Student: The target is a DUF465 domain-containing protein from Alphaproteobacteria: MSKDETALVQELLVKNSEFRTLHEEHQSLKQQIGETGRTMDQFTVERLKKRKLQLKDQMAIILAASSKG

The starting binder is this nanobody: EVQLVESGGGLVQAGGSLRLSCAASGFTISNQDFYWYRQAPGKEREWVAAIFDGGSTRYADSVKGRFTISRDNSKNTVYLQMNSLKPEDTAVYYCNVLVRLRGGFVKQYWGQGTQVTVSS

A model of the two together, with the target as the first chain:
């Protein structure tokens, strides 16, 4: 599914503002964990990683709905 | 519209104290995670403190014992009490929230920042 899914992801980033917002938030949080995680304790890092995963799960829901239509 | 507005920054001598406020609008703070970050000129932004939806708090080692994060749900405001300030605490301080929205959607918001300057 990776080639068709990759093309759909690119289409969604252009055409679906909700999906684009989720992607931007996910990238921002990923960068923030990478830049600031050195001063964080383990619990705080894992809590931010959980939020990042929630964003990815929301993106997957939209992707799955779009691939059926 | 979600907004975070920081205040309480200023110039203070080393050893002094300041209390920063982060007033939230457009959502209720009671079940959200809040973070304070800071950024000094020419340096990367660094994490300072967190308060989680269960009320537990965490701190960077550099501020532990000197800074306290808290929230007042009645004023929809998060605070950072900064005691025993040092010149190396000089930075712009930002509050940050990850708001849980309907449908499990999570969105990050930042305030504009407030300057803290600690003179020796």
């Amino acid at each position: 599914m990776s080639k068709d899914e990759t093309a759909l992801v690119q289409e969604l980033l252009v055409k679906n503002s909700e999906f684009r917002t989720l992607h931007e938030e996910h990238q921002s949080l990923k960068q923030q964990i990478g830049e600031t995680g050195r001063t964080m304790d383990q619990f705080t890092v894992e809590r931010l990683k959980k939020r990042k995963l929630q964003l990815k799960d929301q993106m997957a829901i939209i992707l799955a709905a779009s691939s059926k239509g | 519209e979600v907004q975070l507005v920081e205040s309480g920054g200023g110039l203070v001598q080393a050893g002094g104290s300041l209390r920063l406020s982060c007033a939230a609008s457009g959502f209720t703070i009671s079940n959200q995670d809040f973070y304070w970050y800071r950024q000094a000129p020419g340096k990367e932004r660094e994490w300072v403190a967190a308060i989680f939806d269960g009320g537990s708090t965490r701190y960077a080692d550099s501020v532990k014992g000197r800074f306290t994060i808290s929230r007042d749900n009645s004023k929809n405001t998060v605070y950072l009490q900064m005691n025993s300030l040092k010149p190396e605490d000089t930075a712009v301080y930002y509050c940050n929230v990850l708001v849980r929205l309907r449908g499990g959607f999570v969105k990050q918001y930042w305030g504009q920042g407030t300057q803290v300057t600690v003179s020796s």

All structures and outcomes here come from computation rather than experiment.

Numbering sequentially along each chain, the first mutant changes the binder's arginine 100 to glutamine and valine 106 to threonine, both in CDR3. Arg100 sits near the target's Arg51, and Val106 rests against its Leu55. Where does this mutant land relative to the start?

Tutor: Above it in the predictions, so both substitutions carry forward. Gln100 hydrogen-bonds to the target's Arg51, while Thr106 only grazes the surface. Removing a repulsion between positive charges may help, but neither substitution is tested alone.

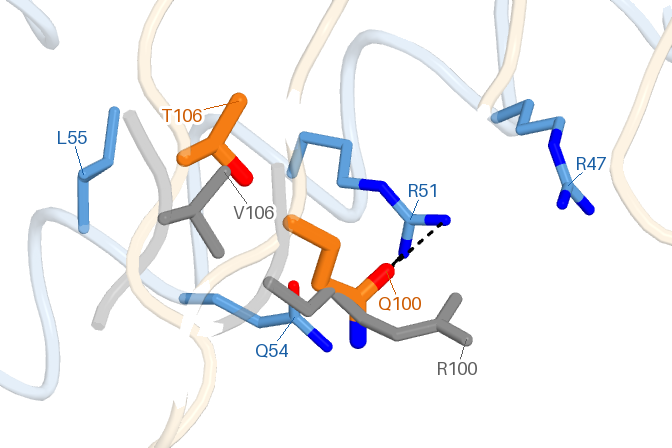
Arginine 100 to glutamine and valine 106 to threonine, with old side chains gray, new ones orange, and target Arg47, Arg51, Gln54 and Leu55 blue. The close-ups each come from a single predicted structure, whose polar contacts are dashed; the text follows the consensus of the predictions, so the two can differ.

Student: In CDR1, Asp33 forms salt bridges with the target's Arg47 and Arg51. Does changing aspartate 33 to asparagine give a stronger binder than the best design so far?

Tutor: No, it is predicted to be far weaker, with no reliable placement on the target. Asparagine is similar in size but neutral, which suggests that the negative charge matters beside those arginines.

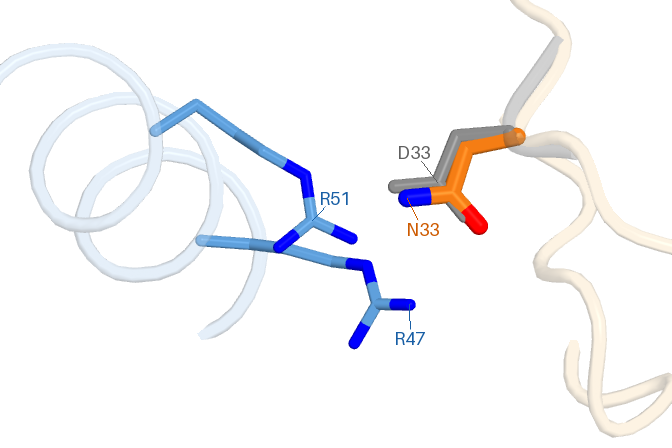
Aspartate 33 to asparagine, overlaid on the earlier design's pose, with target Arg47 and Arg51.

Student: The backbone of the binder's Gly103 hydrogen-bonds to the target's Gln58. Does changing glycine 103 to threonine undermine what the best design so far does well?

Tutor: No, it is predicted to build on it, and the substitution is kept. Thr103 only brushes Gln58, and the binder's Gln100 loses its bond to target Arg51. However, the binder gains a salt bridge from Arg102 to target Glu18 and a backbone hydrogen bond between Trp47 and target Thr39. Replacing flexible glycine may settle the loop differently.

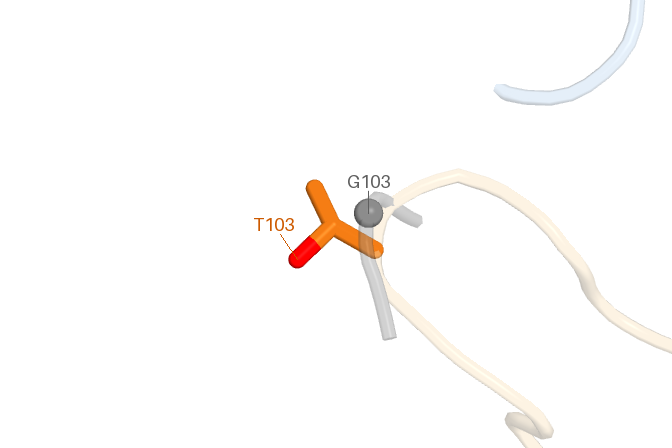
Glycine 103 to threonine, with no target residue close enough to draw.

Student: In CDR2, Arg58 lies against the target's Phe43 and forms a salt bridge with its Asp41, while the binder's Thr106 makes only glancing contacts. If arginine 58 to tyrosine and threonine 106 to proline were the only differences from the best design so far, would binding remain the same?

Tutor: No, predicted binding drops sharply, and no convincing complex emerges. Tyrosine cannot supply the positive charge, and proline may distort CDR3, so either or both could be responsible.

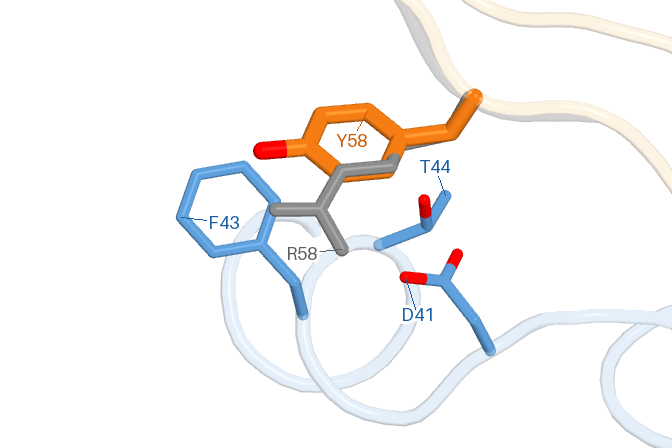
Arginine 58 to tyrosine, overlaid on the earlier design's pose, with target Asp41, Phe43 and Thr44.

Student: The binder's Arg102 pairs with target Glu18, and its Gln108 hydrogen-bonds to target Glu25, Ser28 and Gln32. Does changing arginine 102 to histidine and glutamine 108 to histidine reduce affinity?

Tutor: Yes, computed affinity seems to fall a long way. His102 has no lasting contact, whereas His108 keeps the hydrogen bonds and lies against target Glu25 and Leu29. Contacts gained by the binder's Tyr35 and Gly104 do not compensate. The lost salt bridge is a plausible cause, although the two substitutions are not separated.

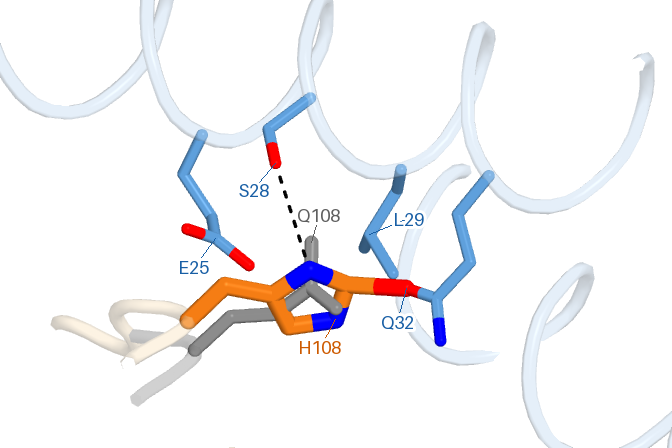
Glutamine 108 to histidine, with target Glu25, Ser28, Leu29 and Gln32.

Student: Phe52 in CDR2 nestles against the target's Phe43, Thr44 and Arg47. Where does phenylalanine 52 to tyrosine land relative to the best design so far?

Tutor: Far below it in the predictions, without a dependable binding arrangement. Tyrosine adds only a hydroxyl, so this patch may lack the room or the hydrogen-bond partner to accommodate it.

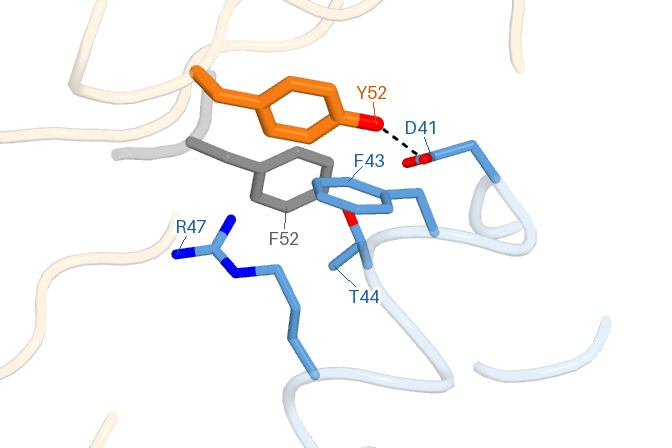
Phenylalanine 52 to tyrosine, with target Asp41, Phe43, Thr44 and Arg47.

Student: The binder's Gln108 has a backbone hydrogen bond with target Glu25 and also bonds to target Ser28 and Gln32. Does glutamine 108 to asparagine make a stronger binder?

Tutor: No, it is predicted to be about equivalent, so glutamine stays. The shorter amide keeps the same hydrogen bonds, which probably explains the tolerance, even though the binder's Lys107 loses its salt bridge to Glu25.

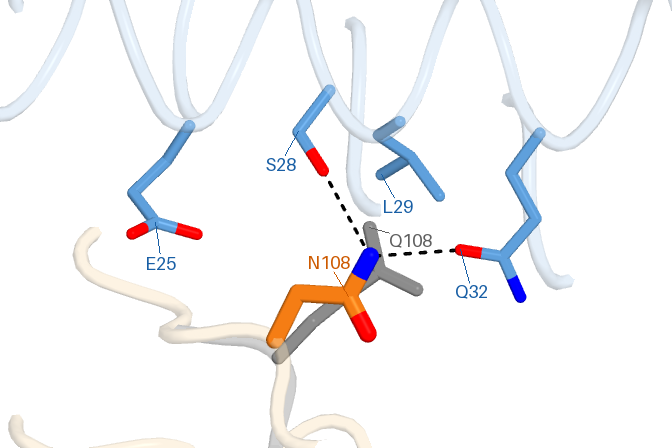
Glutamine 108 to asparagine, with target Glu25, Ser28, Leu29 and Gln32.

Student: In the best design so far, Lys107 of CDR3 lies along the target's Glu25 and forms that salt bridge. Does lysine 107 to histidine undermine the design?

Tutor: Yes, severely, according to the predictions. His107 still touches Glu25 and hydrogen-bonds to it, but a shorter, mostly neutral ring is probably a poor substitute for a long, positive side chain beside this acid.

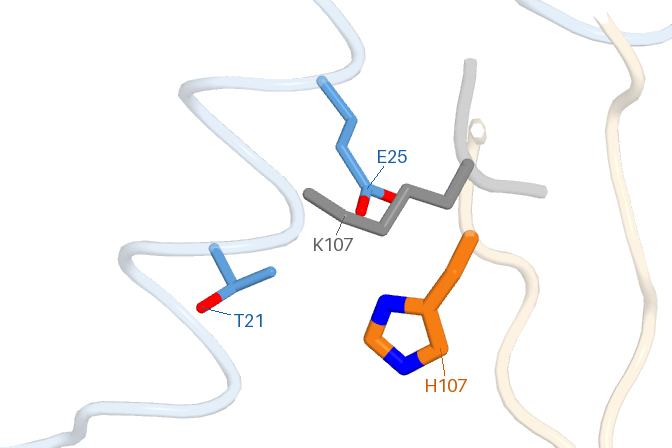
Lysine 107 to histidine, with target Thr21 and Glu25.

Student: If lysine 107 to arginine, at that same contact with target Glu25, were the only difference, would binding remain the same?

Tutor: Yes, predicted binding is about the same, and lysine stays. Arg107 preserves both the close contact and the salt bridge, consistent with either long, positive side chain suiting this position.

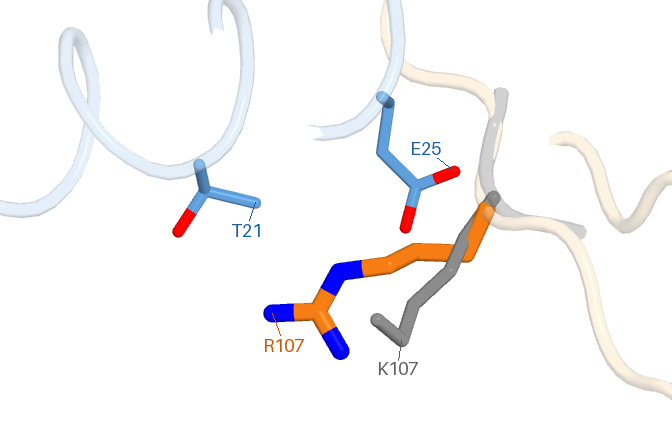
Lysine 107 to arginine, with target Thr21 and Glu25.

Student: The binder's Thr106 skims the target's Glu25, Arg51, Gln54 and Leu55. Does threonine 106 to arginine reduce affinity?

Tutor: Yes, modelled affinity seems to decrease. Arg106 presses against the target's Arg51, and repulsion between their like charges probably outweighs the added contact.

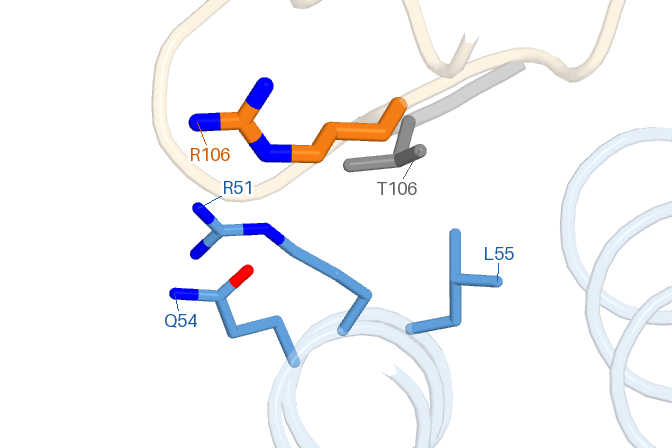
Threonine 106 to arginine, with target Arg51, Gln54 and Leu55.

Student: Returning to the binder's Gln108 and its bonds to target Glu25, Ser28 and Gln32, where does glutamine 108 to threonine land?

Tutor: It is predicted to be on par with the best design so far, and is not adopted. Thr108 keeps the backbone bond and adds another hydrogen bond to Glu25, while giving up those to Ser28 and Gln32. The side chain's exact partners appear to be exchangeable.

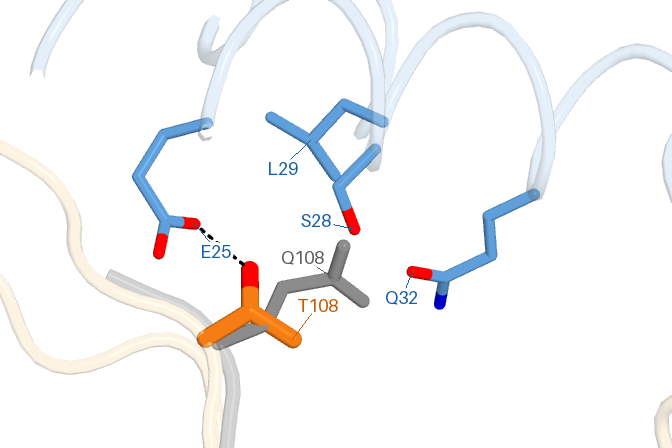
Glutamine 108 to threonine, with target Glu25, Ser28, Leu29 and Gln32.

Student: Aspartate 33 to tyrosine replaces the binder's acidic partner for target Arg47 and Arg51. Is this mutant a stronger binder?

Tutor: No, it is expected to be much weaker, and its position on the target is uncertain. An aromatic ring can stack against arginine, but here that apparently cannot replace the salt bridges of a compact acid.

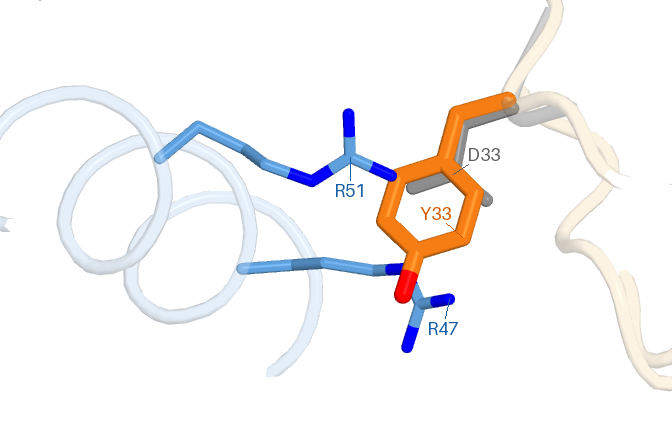
Aspartate 33 to tyrosine, overlaid on the earlier design's pose, with target Arg47 and Arg51.

Student: The binder's Arg58 pairs with target Asp41 and leans on target Phe43. Does arginine 58 to asparagine undermine the best design so far?

Tutor: Yes, predicted binding is weaker. Asn58 hydrogen-bonds to the target's Asp41 and Thr44, but the salt bridge and the Phe43 contact disappear, as does the backbone bond between binder Trp47 and target Thr39. A short, polar side chain seems to do only part of arginine's job.

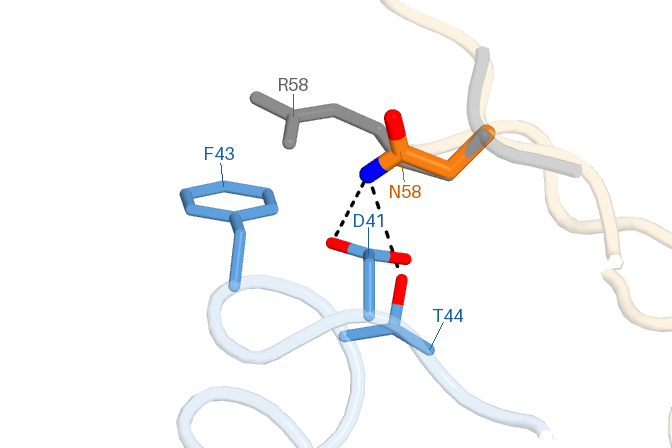
Arginine 58 to asparagine, with target Asp41, Phe43 and Thr44.

Student: In CDR3, Gly104 lightly touches the target's Leu22, Gln54, Leu55 and Gln58, and Phe105 rests on its Glu18 and Leu22. With glycine 104 to lysine and phenylalanine 105 to isoleucine as the only differences, would binding remain the same?

Tutor: Yes, predicted binding is roughly unchanged, and neither is kept. Lys104 meets target Gln54, and Ile105 sits against target Leu22 and Gln58, while the binder's Trp47 loses contact with target Thr39. This stretch may be tolerant, or the substitutions may offset each other.

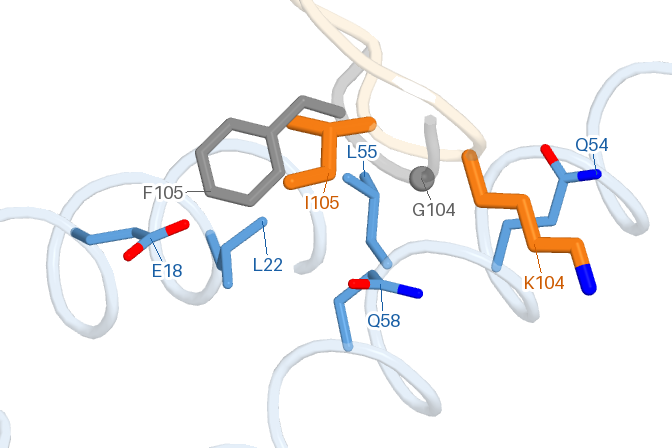
Glycine 104 to lysine and phenylalanine 105 to isoleucine, with target Glu18, Leu22, Gln54, Leu55 and Gln58.

Student: Does aspartate 33 to isoleucine, at the binder's salt bridges with target Arg47 and Arg51, reduce affinity?

Tutor: Yes, computed affinity seems to drop steeply, and no trustworthy pose is found. A hydrophobic side chain offers those arginines no countercharge. Amide, aromatic and aliphatic replacements all fare badly, which points to the lost charge as the common cause.

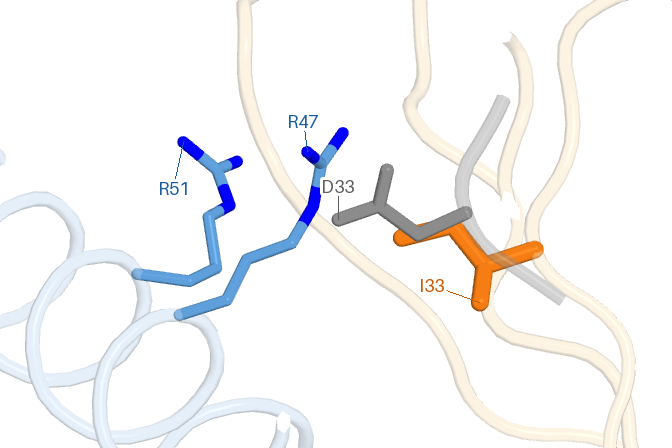
Aspartate 33 to isoleucine, with target Arg47 and Arg51.

Student: Asn96, at the base of CDR3, makes only slight contact with the target's Gln32. Where does asparagine 96 to aspartate land?

Tutor: Far below the best design so far in the predictions, with no well-defined complex. That faint contact does not explain so large a loss. One possibility is that a charge is poorly tolerated where the loop is anchored.

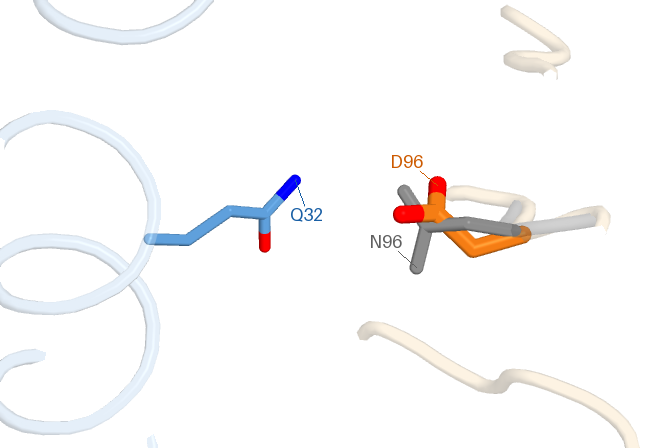
Asparagine 96 to aspartate, overlaid on the earlier design's pose, with target Gln32.

Student: Leu101 in CDR3 has no consistent contact with the target. Does leucine 101 to arginine make a stronger binder?

Tutor: Yes, it is predicted to be stronger, and the substitution carries forward. Arg101 has no consistent contact either, and the binder's Lys107 loses its salt bridge to target Glu25, so the contacts do not account for the gain.

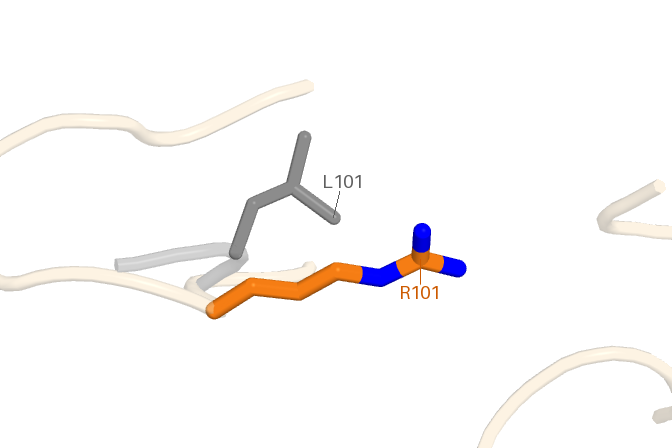
Leucine 101 to arginine, with no target residue close enough to draw.

Student: Arginine 58 to methionine alters the binder residue that meets target Asp41 and Phe43. Does it undermine the best design so far?

Tutor: Yes, predicted binding suffers greatly, and the binder has no reliable placement. Methionine is long and flexible, but offers Asp41 neither arginine's charge nor asparagine's hydrogen bond. Length alone appears insufficient.

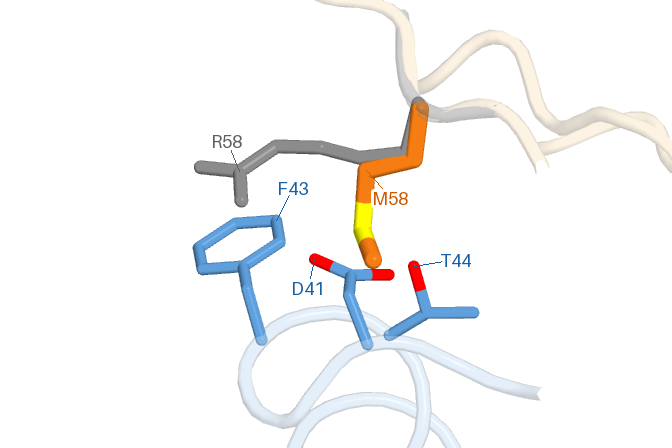
Arginine 58 to methionine, overlaid on the earlier design's pose, with target Asp41, Phe43 and Thr44.

Student: Which design is best overall?

Tutor: The one combining arginine 100 to glutamine, leucine 101 to arginine, glycine 103 to threonine and valine 106 to threonine. It is predicted to bind far better than the start, with moderate confidence in the modelled interface. Its sequence is: EVQLVESGGGLVQAGGSLRLSCAASGFTISNQDFYWYRQAPGKEREWVAAIFDGGSTRYADSVKGRFTISRDNSKNTVYLQMNSLKPEDTAVYYCNVLVQRRTGFTKQYWGQGTQVTVSS

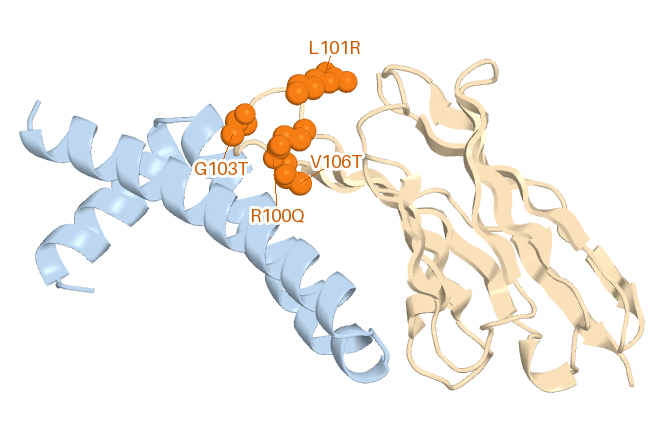
The whole final complex, with the target pale blue, the binder pale orange, and side chains that differ from the start as orange spheres.

Student: What does this target want from a binder?

Tutor: The predictions favor matched charges around snug nonpolar contacts. They favor aspartate at binder position 33 for target Arg47 and Arg51, phenylalanine at 52 against target Phe43, Thr44 and Arg47, and arginine at 58 for target Asp41 and Phe43. The binder's Tyr35, Tyr37, Glu44, Trp47, Leu98 and Trp110 also line the interface, although no mutant tests them.

In CDR3, they favor lysine or arginine at 107 beside target Glu25, even though that salt bridge comes and goes, and possibly arginine at 102 for target Glu18. Neutral, polar residues at 100 and 106 appear to suit target Arg51, to which Thr106 hydrogen-bonds in the final design. The binder's Arg101 and Thr103 help, perhaps indirectly, and position 108 accepts glutamine, asparagine or threonine.

The predictions argue against removing the binder's charges at 33 and 58, crowding target Arg51 with another positive charge, or giving the binder tyrosine at 52, aspartate at 96 or histidine at 107.